# Side-chain swaps in an antibody Fv against E. coli single-stranded DNA-binding protein

The target was the SSB domain of *Escherichia coli* single-stranded DNA-binding protein: VNKVILVGNLGQDPEVRYMPNGGAVANITLATSESWRDKATGEMKEQTEWHRVVLFGKLAEVASEYLRKGSQVYIEGQLRTRKWTDQSGQDRYTTEVVVNVGGTMQ

The starting Fv, numbered sequentially along its heavy (H:) and light (L:) chains, was: VH: EVQLVQSGAEVKKPGSSVKVSCKASGGSFSDLALSWVRQAPGQGLEWMGGIFLLYDTTNYAQKFQGRVTITADESTSTAYMELSSLRSEDTAVYYCARPDVYPEPYHIWGQGTLVTVSS VL: NFMLTQPHSVSESPGKTVTISCTRSSGSIDYNSVYWYQQRPGSAPTTVIYRNNQRPSGVPDRFSGSIDSSSNSASLTISGLKTEDEADYYCQSASDDNTSAVFGGGTKLTVL

This is the structural model for those sequences.
Amino acid sequence: VNKVILVGNLGQDPEVRYMPNGGAVANITLATSESWRDKATGEMKEQTEWHRVVLFGKLAEVASEYLRKGSQVYIEGQLRTRKWTDQSGQDRYTTEVVVNVGGTMQ
Amino acid sequence: EVQLVQSGAEVKKPGSSVKVSCKASGGSFSDLALSWVRQAPGQGLEWMGGIFLLYDTTNYAQKFQGRVTITADESTSTAYMELSSLRSEDTAVYYCARPDVYPEPYHIWGQGTLVTVSS
Amino acid sequence: NFMLTQPHSVSESPGKTVTISCTRSSGSIDYNSVYWYQQRPGSAPTTVIYRNNQRPSGVPDRFSGSIDSSSNSASLTISGLKTEDEADYYCQSASDDNTSAVFGGGTKLTVL
């Protein structure tokens, strides 16, 4: 099973682009936060994780119309890791949450 | 404003290859999304494949897999489509098209390149 | 994977309204946006509708697009027909896996 569920806030406004086949794609970054009480000090702690999310199709277009930086969204998608080469020629790997046909965004 | 200007008509023999160019002027080339579509005489539009530079991806229609190669040269803002092992049924007008142009997201089409395959 | 089916030809008189259908054979028409292209004889195609119902700059507002989810189809509607509208019209959308484009077979519009 390859399923990811995120609830978090957008780090920037979505930007939609169109693939050669006319399908839409949008990249967003999504912040999720956890809070807990530090056992040693009693202080409230918070930790934020950033996730790369790729939306395809009508969901990508809907995101660009209705979501903005700070918008809270619910995402169901799957993990995808892609390989790319940086400017120095080194191979790099980026893991993204992909929302495609059969995925959900609210 | 973005424009797509294609190379001129070509006459080719069966078994040879053709390489059609498509130069983009205006707009950003680094996020180029471009399709190649052909149209045989009296027939409809047939998608051959496309390239999306931002995601470093190239896709080909299954019918042309193995015979078509799509590439791009950023320094000249030019994309290329090469079709090998030409047959008479490859006689067609070959179009490049950009399916999305920011800030006005609509397709822009090149003027077409006639490729005639005859003995 | 799926086909987009268009009528082979349609005709109508100047000033009248015509609708060209584009029916998807499997899966939902709603998954990806539908584009409409006009191709006059001897010319390259030009876009008249993108994102289902949007018009590029310079396309008259008598061109409109719509989606009917219940019949799994898209439609191009041209009102106030002019003789210059006589052309071939194609619908197109992306495949569900986003690797390819699917074109309809084309519709020849004759303005009598």

All structures and outcomes described here were computed predictions rather than laboratory measurements.

## H:P99M

H:P99, in CDR-H3, rested against target residues M19 and P20. After the swap to methionine, predicted binding improved greatly.

H:M99 lay against the target's Y18, P20 and G22. Nearby, H:H107 gained a hydrogen bond to the P20 backbone, while H:D100 lost contact with Y18. The longer, flexible side chain probably fitted this surface better, and removing proline may also have let CDR-H3 adjust. This variant became the parent.

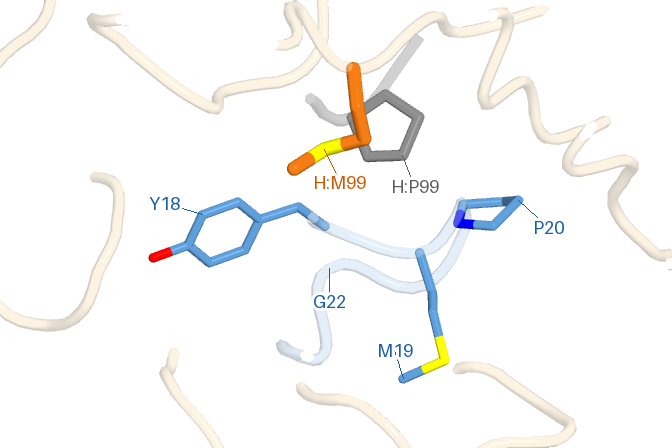
H:P99M, with the old side chain in gray, the new one in orange, and target residues Y18, M19, P20 and G22 in blue. In every panel, a dashed line is a polar contact in that particular model; the description keeps to bonds found in a majority of the models.

## H:S35L

In CDR-H1, H:S35 formed a hydrogen bond to the backbone of target P20. With leucine there, the binder was predicted to hold the target about as tightly as the parent did.

Leucine replaced the hydrogen bond with nonpolar contact to P20, perhaps an even trade. The parent was kept.

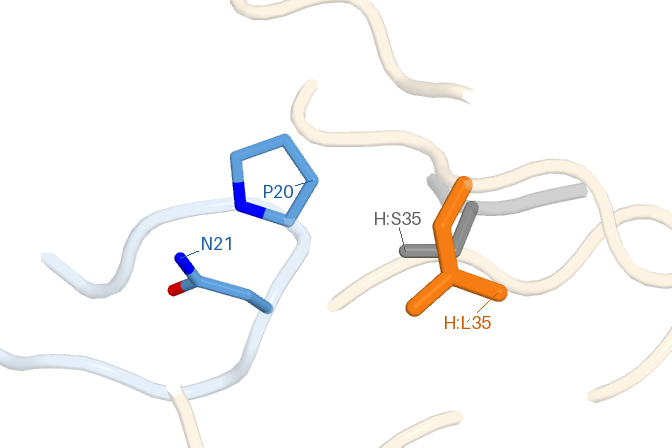
H:S35L beside target P20 and N21.

## H:I51F

H:I51, in CDR-H2, only grazed target P20. Engineered into the parent, phenylalanine sharply loosened predicted binding.

The variant could not be placed reliably on the target, so no contacts explained the loss. A bulky, rigid ring might have distorted the base of CDR-H2. The swap was dropped.

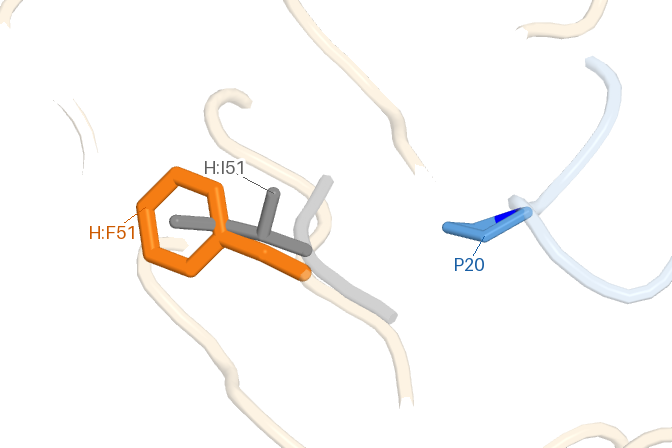
H:I51F laid onto the parent's pose, with target P20.

## H:Y102L

H:Y102, in CDR-H3, had no lasting contact with the target. In the modelled complex, the leucine variant bound about as favorably as the parent.

H:L102 reached target Y18, but an added contact need not bring a net gain. The parent stayed unchanged.

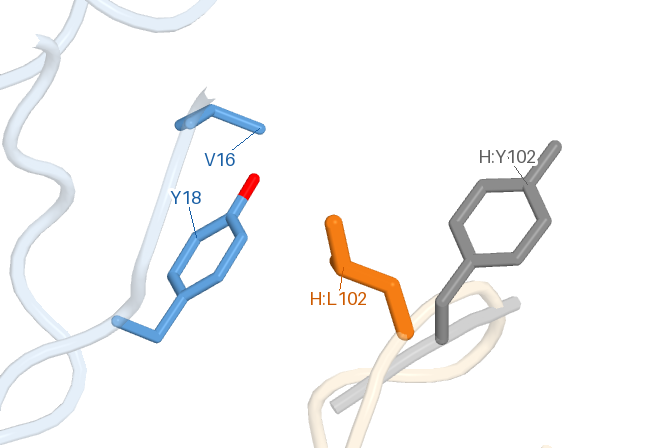
H:Y102L with target V16 and Y18.

## L:S33R

L:S33, in CDR-L1, donated a hydrogen bond to E61 on the target's helix. Predicted binding deteriorated after the swap to arginine.

L:R33 lay against E61 and formed a salt bridge with it, while L:N98 gained a hydrogen bond to target N21 and lost contact with M19. Accommodating so long a side chain where serine already reached may have cost more than the charge pair returned. Serine was retained.

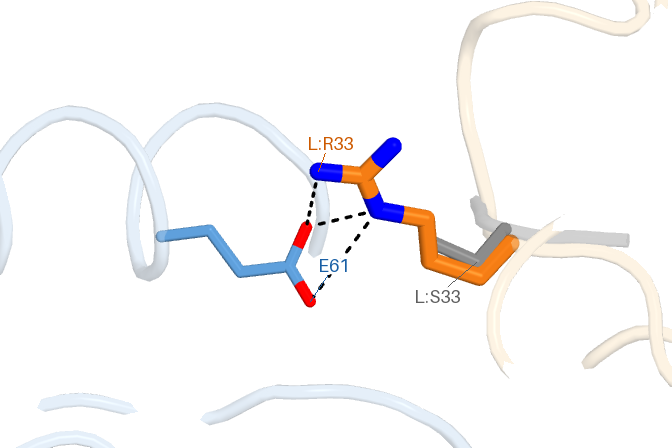
L:S33R next to target E61.

## L:S93R

L:S93, in CDR-L3, made only glancing contact with target N21. After the swap to arginine, the binder was expected to grip the target about as tightly as the parent did.

Arginine's contact was just as faint, suggesting that this side chain contributed little to the interface. The swap was not carried forward.

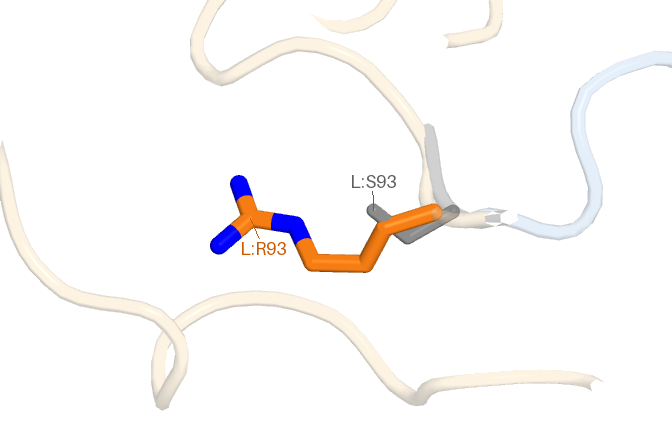
L:S93R, with no target residue near enough to be drawn.

## H:L34M

H:L34, in CDR-H1, lay at the edge of contact with target P20. Built into the parent, methionine preserved predicted binding.

It too only brushed P20, and one hydrophobic side chain apparently stood in for the other. The parent kept its leucine.

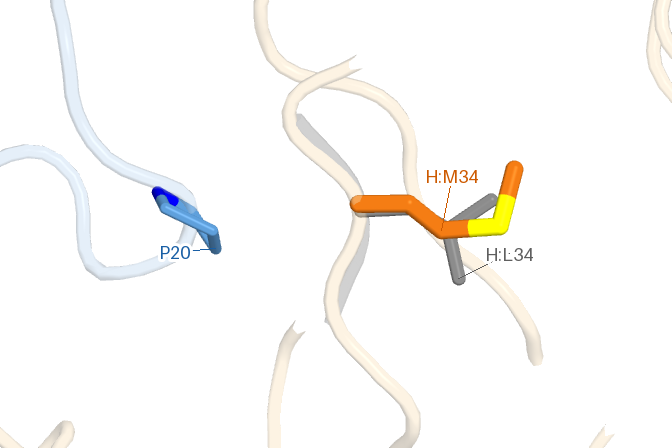
H:L34M near target P20.

## H:M99I

The parent's H:M99 spanned target Y18, P20 and G22. With isoleucine at this CDR-H3 position, the variant bound less favorably in the model.

H:I99 kept Y18 and P20 but lost G22, although H:F52 picked up a contact with Y18. Shorter and branched near the backbone, isoleucine probably lacked methionine's reach and flexibility, as proline had. Methionine stayed.

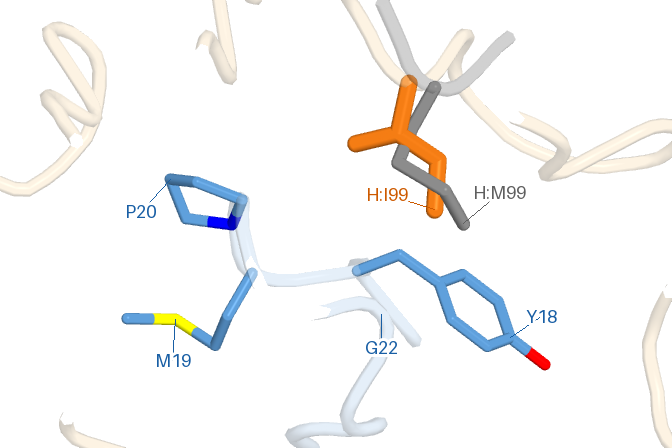
H:M99I among target Y18, M19, P20 and G22.

## L:A101N

The methyl group of L:A101, in CDR-L3, sat against target N21. After the swap to asparagine, computed binding deteriorated severely.

L:N101 still touched N21, and H:F52 gained contact with target V25, so the contacts alone did not explain the drop. A larger, polar group may have crowded N21, which also formed hydrogen bonds with CDR-L3. Alanine was retained.

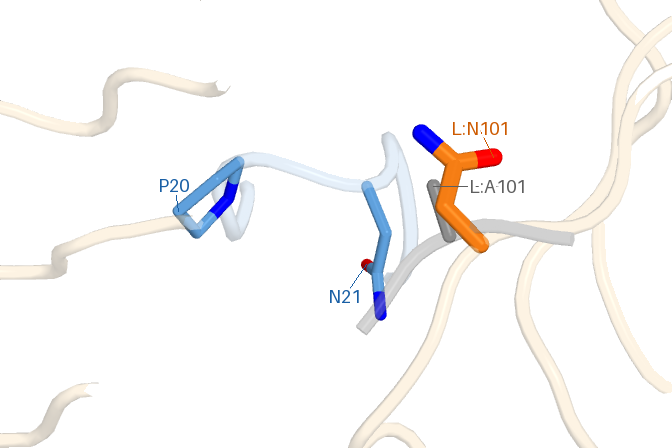
L:A101N beside target P20 and N21.

## L:R51Y

L:R51, in CDR-L2, lay against target Y18, hydrogen-bonded to it and formed a salt bridge with E61. With tyrosine instead, the binder was predicted to hold the target far more loosely than the parent did.

Tyrosine kept both interactions with Y18 but could not replace the salt bridge. Losing a positive charge beside the acidic part of the helix was the likely cause. Arginine stayed.

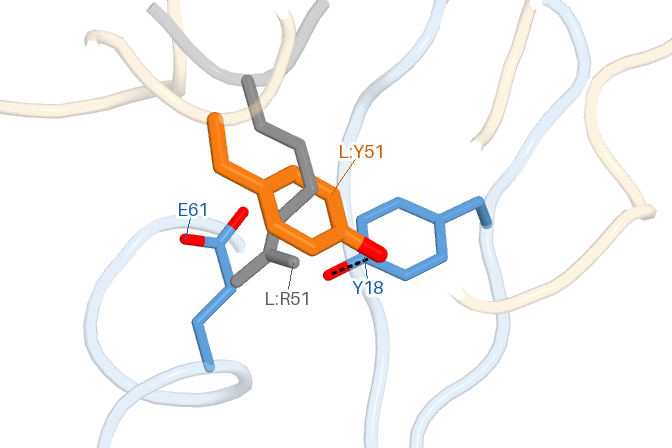
L:R51Y with target Y18 and E61.

## H:G50T

H:G50, in CDR-H2, had only marginal contact with target P20. Introduced into the parent, threonine greatly loosened predicted binding.

Modelling gave no dependable arrangement of the complex, leaving the cause uncertain. Because glycine has no side chain, it may have left room that P20 needed. The swap was discarded.

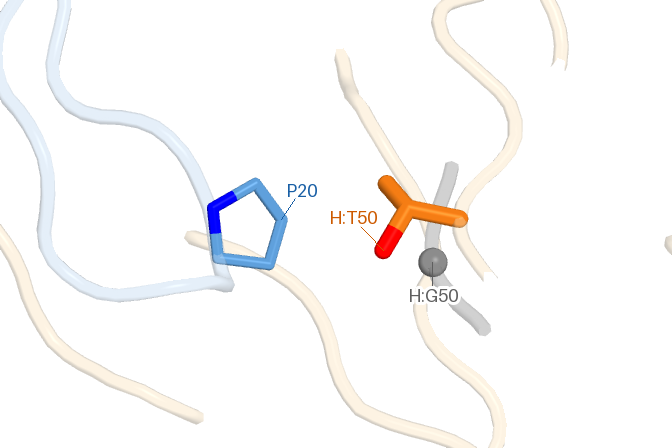
H:G50T near target P20.

## H:S35D

This swap put aspartate in place of H:S35, the CDR-H1 serine hydrogen-bonded to the backbone of target P20. In the computed complex, the variant bound less favorably than the parent.

H:D35 touched P20 without making that bond. Since leucine had lost the same bond at no net cost, the likelier problem was burying a negative charge beside a proline ring and a backbone carbonyl. The parent was kept.

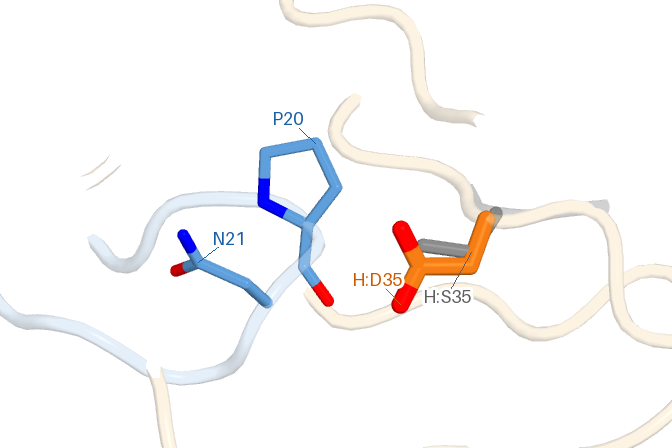
H:S35D beside target P20 and N21.

## L:N52D

L:N52, in CDR-L2, had no consistent partner on the target. Predicted binding improved after the swap to aspartate.

L:D52 formed a salt bridge with K58 on the target's helix. Meanwhile, L:Y31 gained contact with target G102, and L:R51 lost its hydrogen bond to Y18. Aspartate is nearly the same size as asparagine, so it probably added a complementary charge without crowding. This variant, which also carried H:P99M, became the parent.

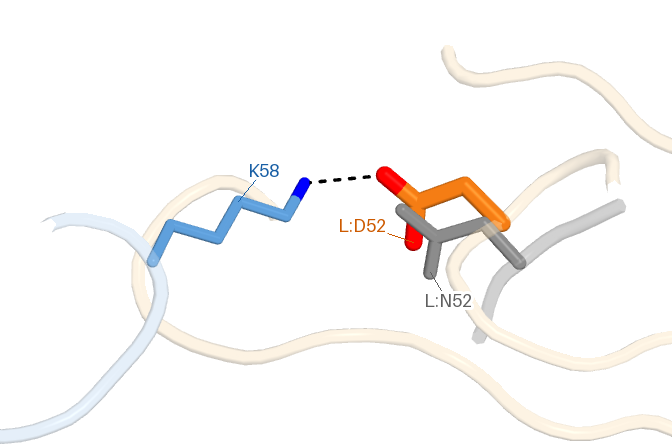
L:N52D next to target K58.

## H:I51Q

H:I51, the CDR-H2 residue that skimmed target P20, was changed to glutamine. The resulting binder was predicted to hold on about as tightly as the parent did.

Glutamine likewise made little contact with P20. Its tolerance suggested that phenylalanine's penalty arose from shape or bulk, with no strict need for isoleucine. The swap was not adopted.

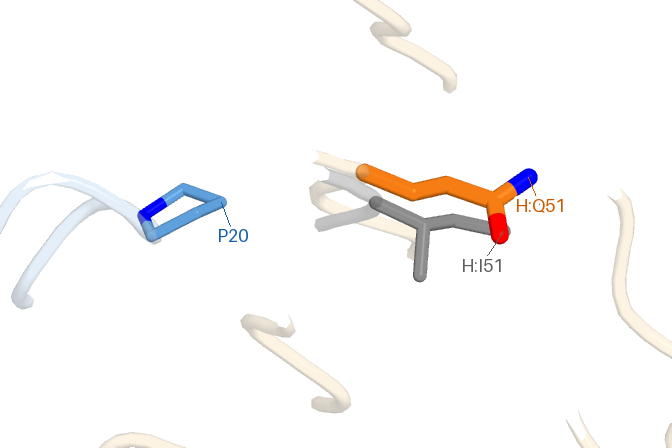
H:I51Q near target P20.

## H:G50N

Asparagine replaced H:G50, the CDR-H2 glycine that scarcely met target P20. Engineered into the parent, it loosened predicted binding by a wide margin.

H:N50 pressed against P20, and contacts shifted across both chains. H:Y55 lost its hydrogen bond to target N27 and gained contact with M19. L:N98 lost contact with target F56 and traded a hydrogen bond to N100 for one to N21, while L:R51 regained its bond to Y18. Together with the threonine result, this suggested that a side chain here kept the target from seating as before. Glycine stayed.

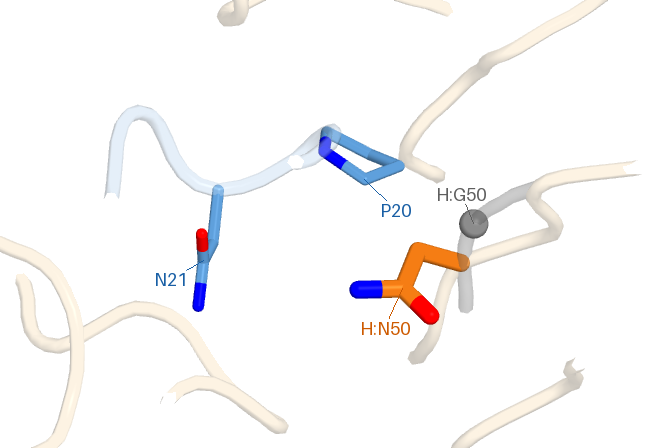
H:G50N beside target P20 and N21.

## H:H107M

H:H107, in CDR-H3, hydrogen-bonded to the backbone of target P20. In the modelled complex, the methionine variant bound about as favorably as the parent.

Methionine gave up the bond and hardly reached P20, implying that this bond added little on balance. The parent remained unchanged.

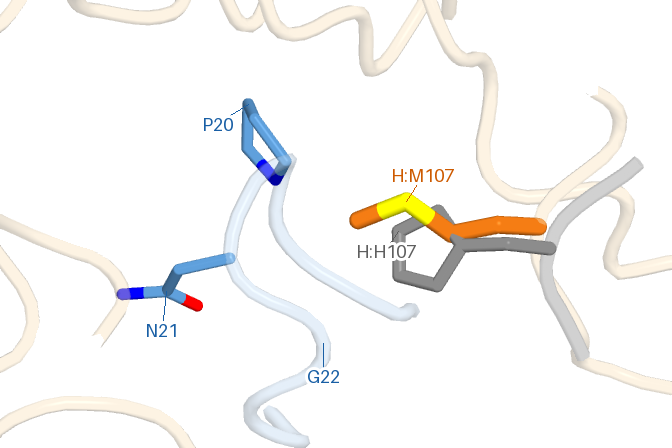
H:H107M with target P20, N21 and G22.

## H:P99M/L:N52D

The best design overall carried H:P99M/L:N52D. It was predicted to bind far better than the starting Fv, with moderate confidence in the modelled interface.

Its sequence was: VH: EVQLVQSGAEVKKPGSSVKVSCKASGGSFSDLALSWVRQAPGQGLEWMGGIFLLYDTTNYAQKFQGRVTITADESTSTAYMELSSLRSEDTAVYYCARMDVYPEPYHIWGQGTLVTVSS VL: NFMLTQPHSVSESPGKTVTISCTRSSGSIDYNSVYWYQQRPGSAPTTVIYRDNQRPSGVPDRFSGSIDSSSNSASLTISGLKTEDEADYYCQSASDDNTSAVFGGGTKLTVL

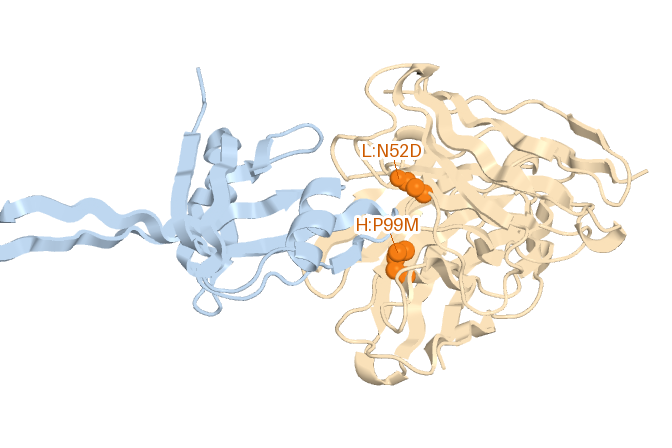
The whole final complex, with the target in pale blue, the binder in pale orange, and the H:P99M/L:N52D side chains as orange spheres.

## What this target wanted from a binder

The predictions favored a close fit around the target's Y18 to G22 stretch. Long, flexible, nonpolar methionine did best of the residues tried at H:99, while aromatic H:F52 covered Y18, M19 and P20. Small residues were preferred at H:G50 and L:A101, probably to leave room for P20 and N21. L:Y35, L:Q92 and L:S100 supplied hydrogen bonds to this loop, though no swap tested them.

Along the target's helix, the predictions favored complementary charges: positive L:R51 facing E61 and E65, and negative L:D52 facing K58. At L:33, a small hydrogen-bond donor suited E61 better than arginine did.

They disfavored enlarging H:G50 or L:A101, shortening H:M99, removing the charge of L:R51, and placing an acid at H:35 or a bulky ring at H:51. Extra contacts alone did not ensure tighter predicted binding, which seemed to require a side chain that matched both the local chemistry and the available space.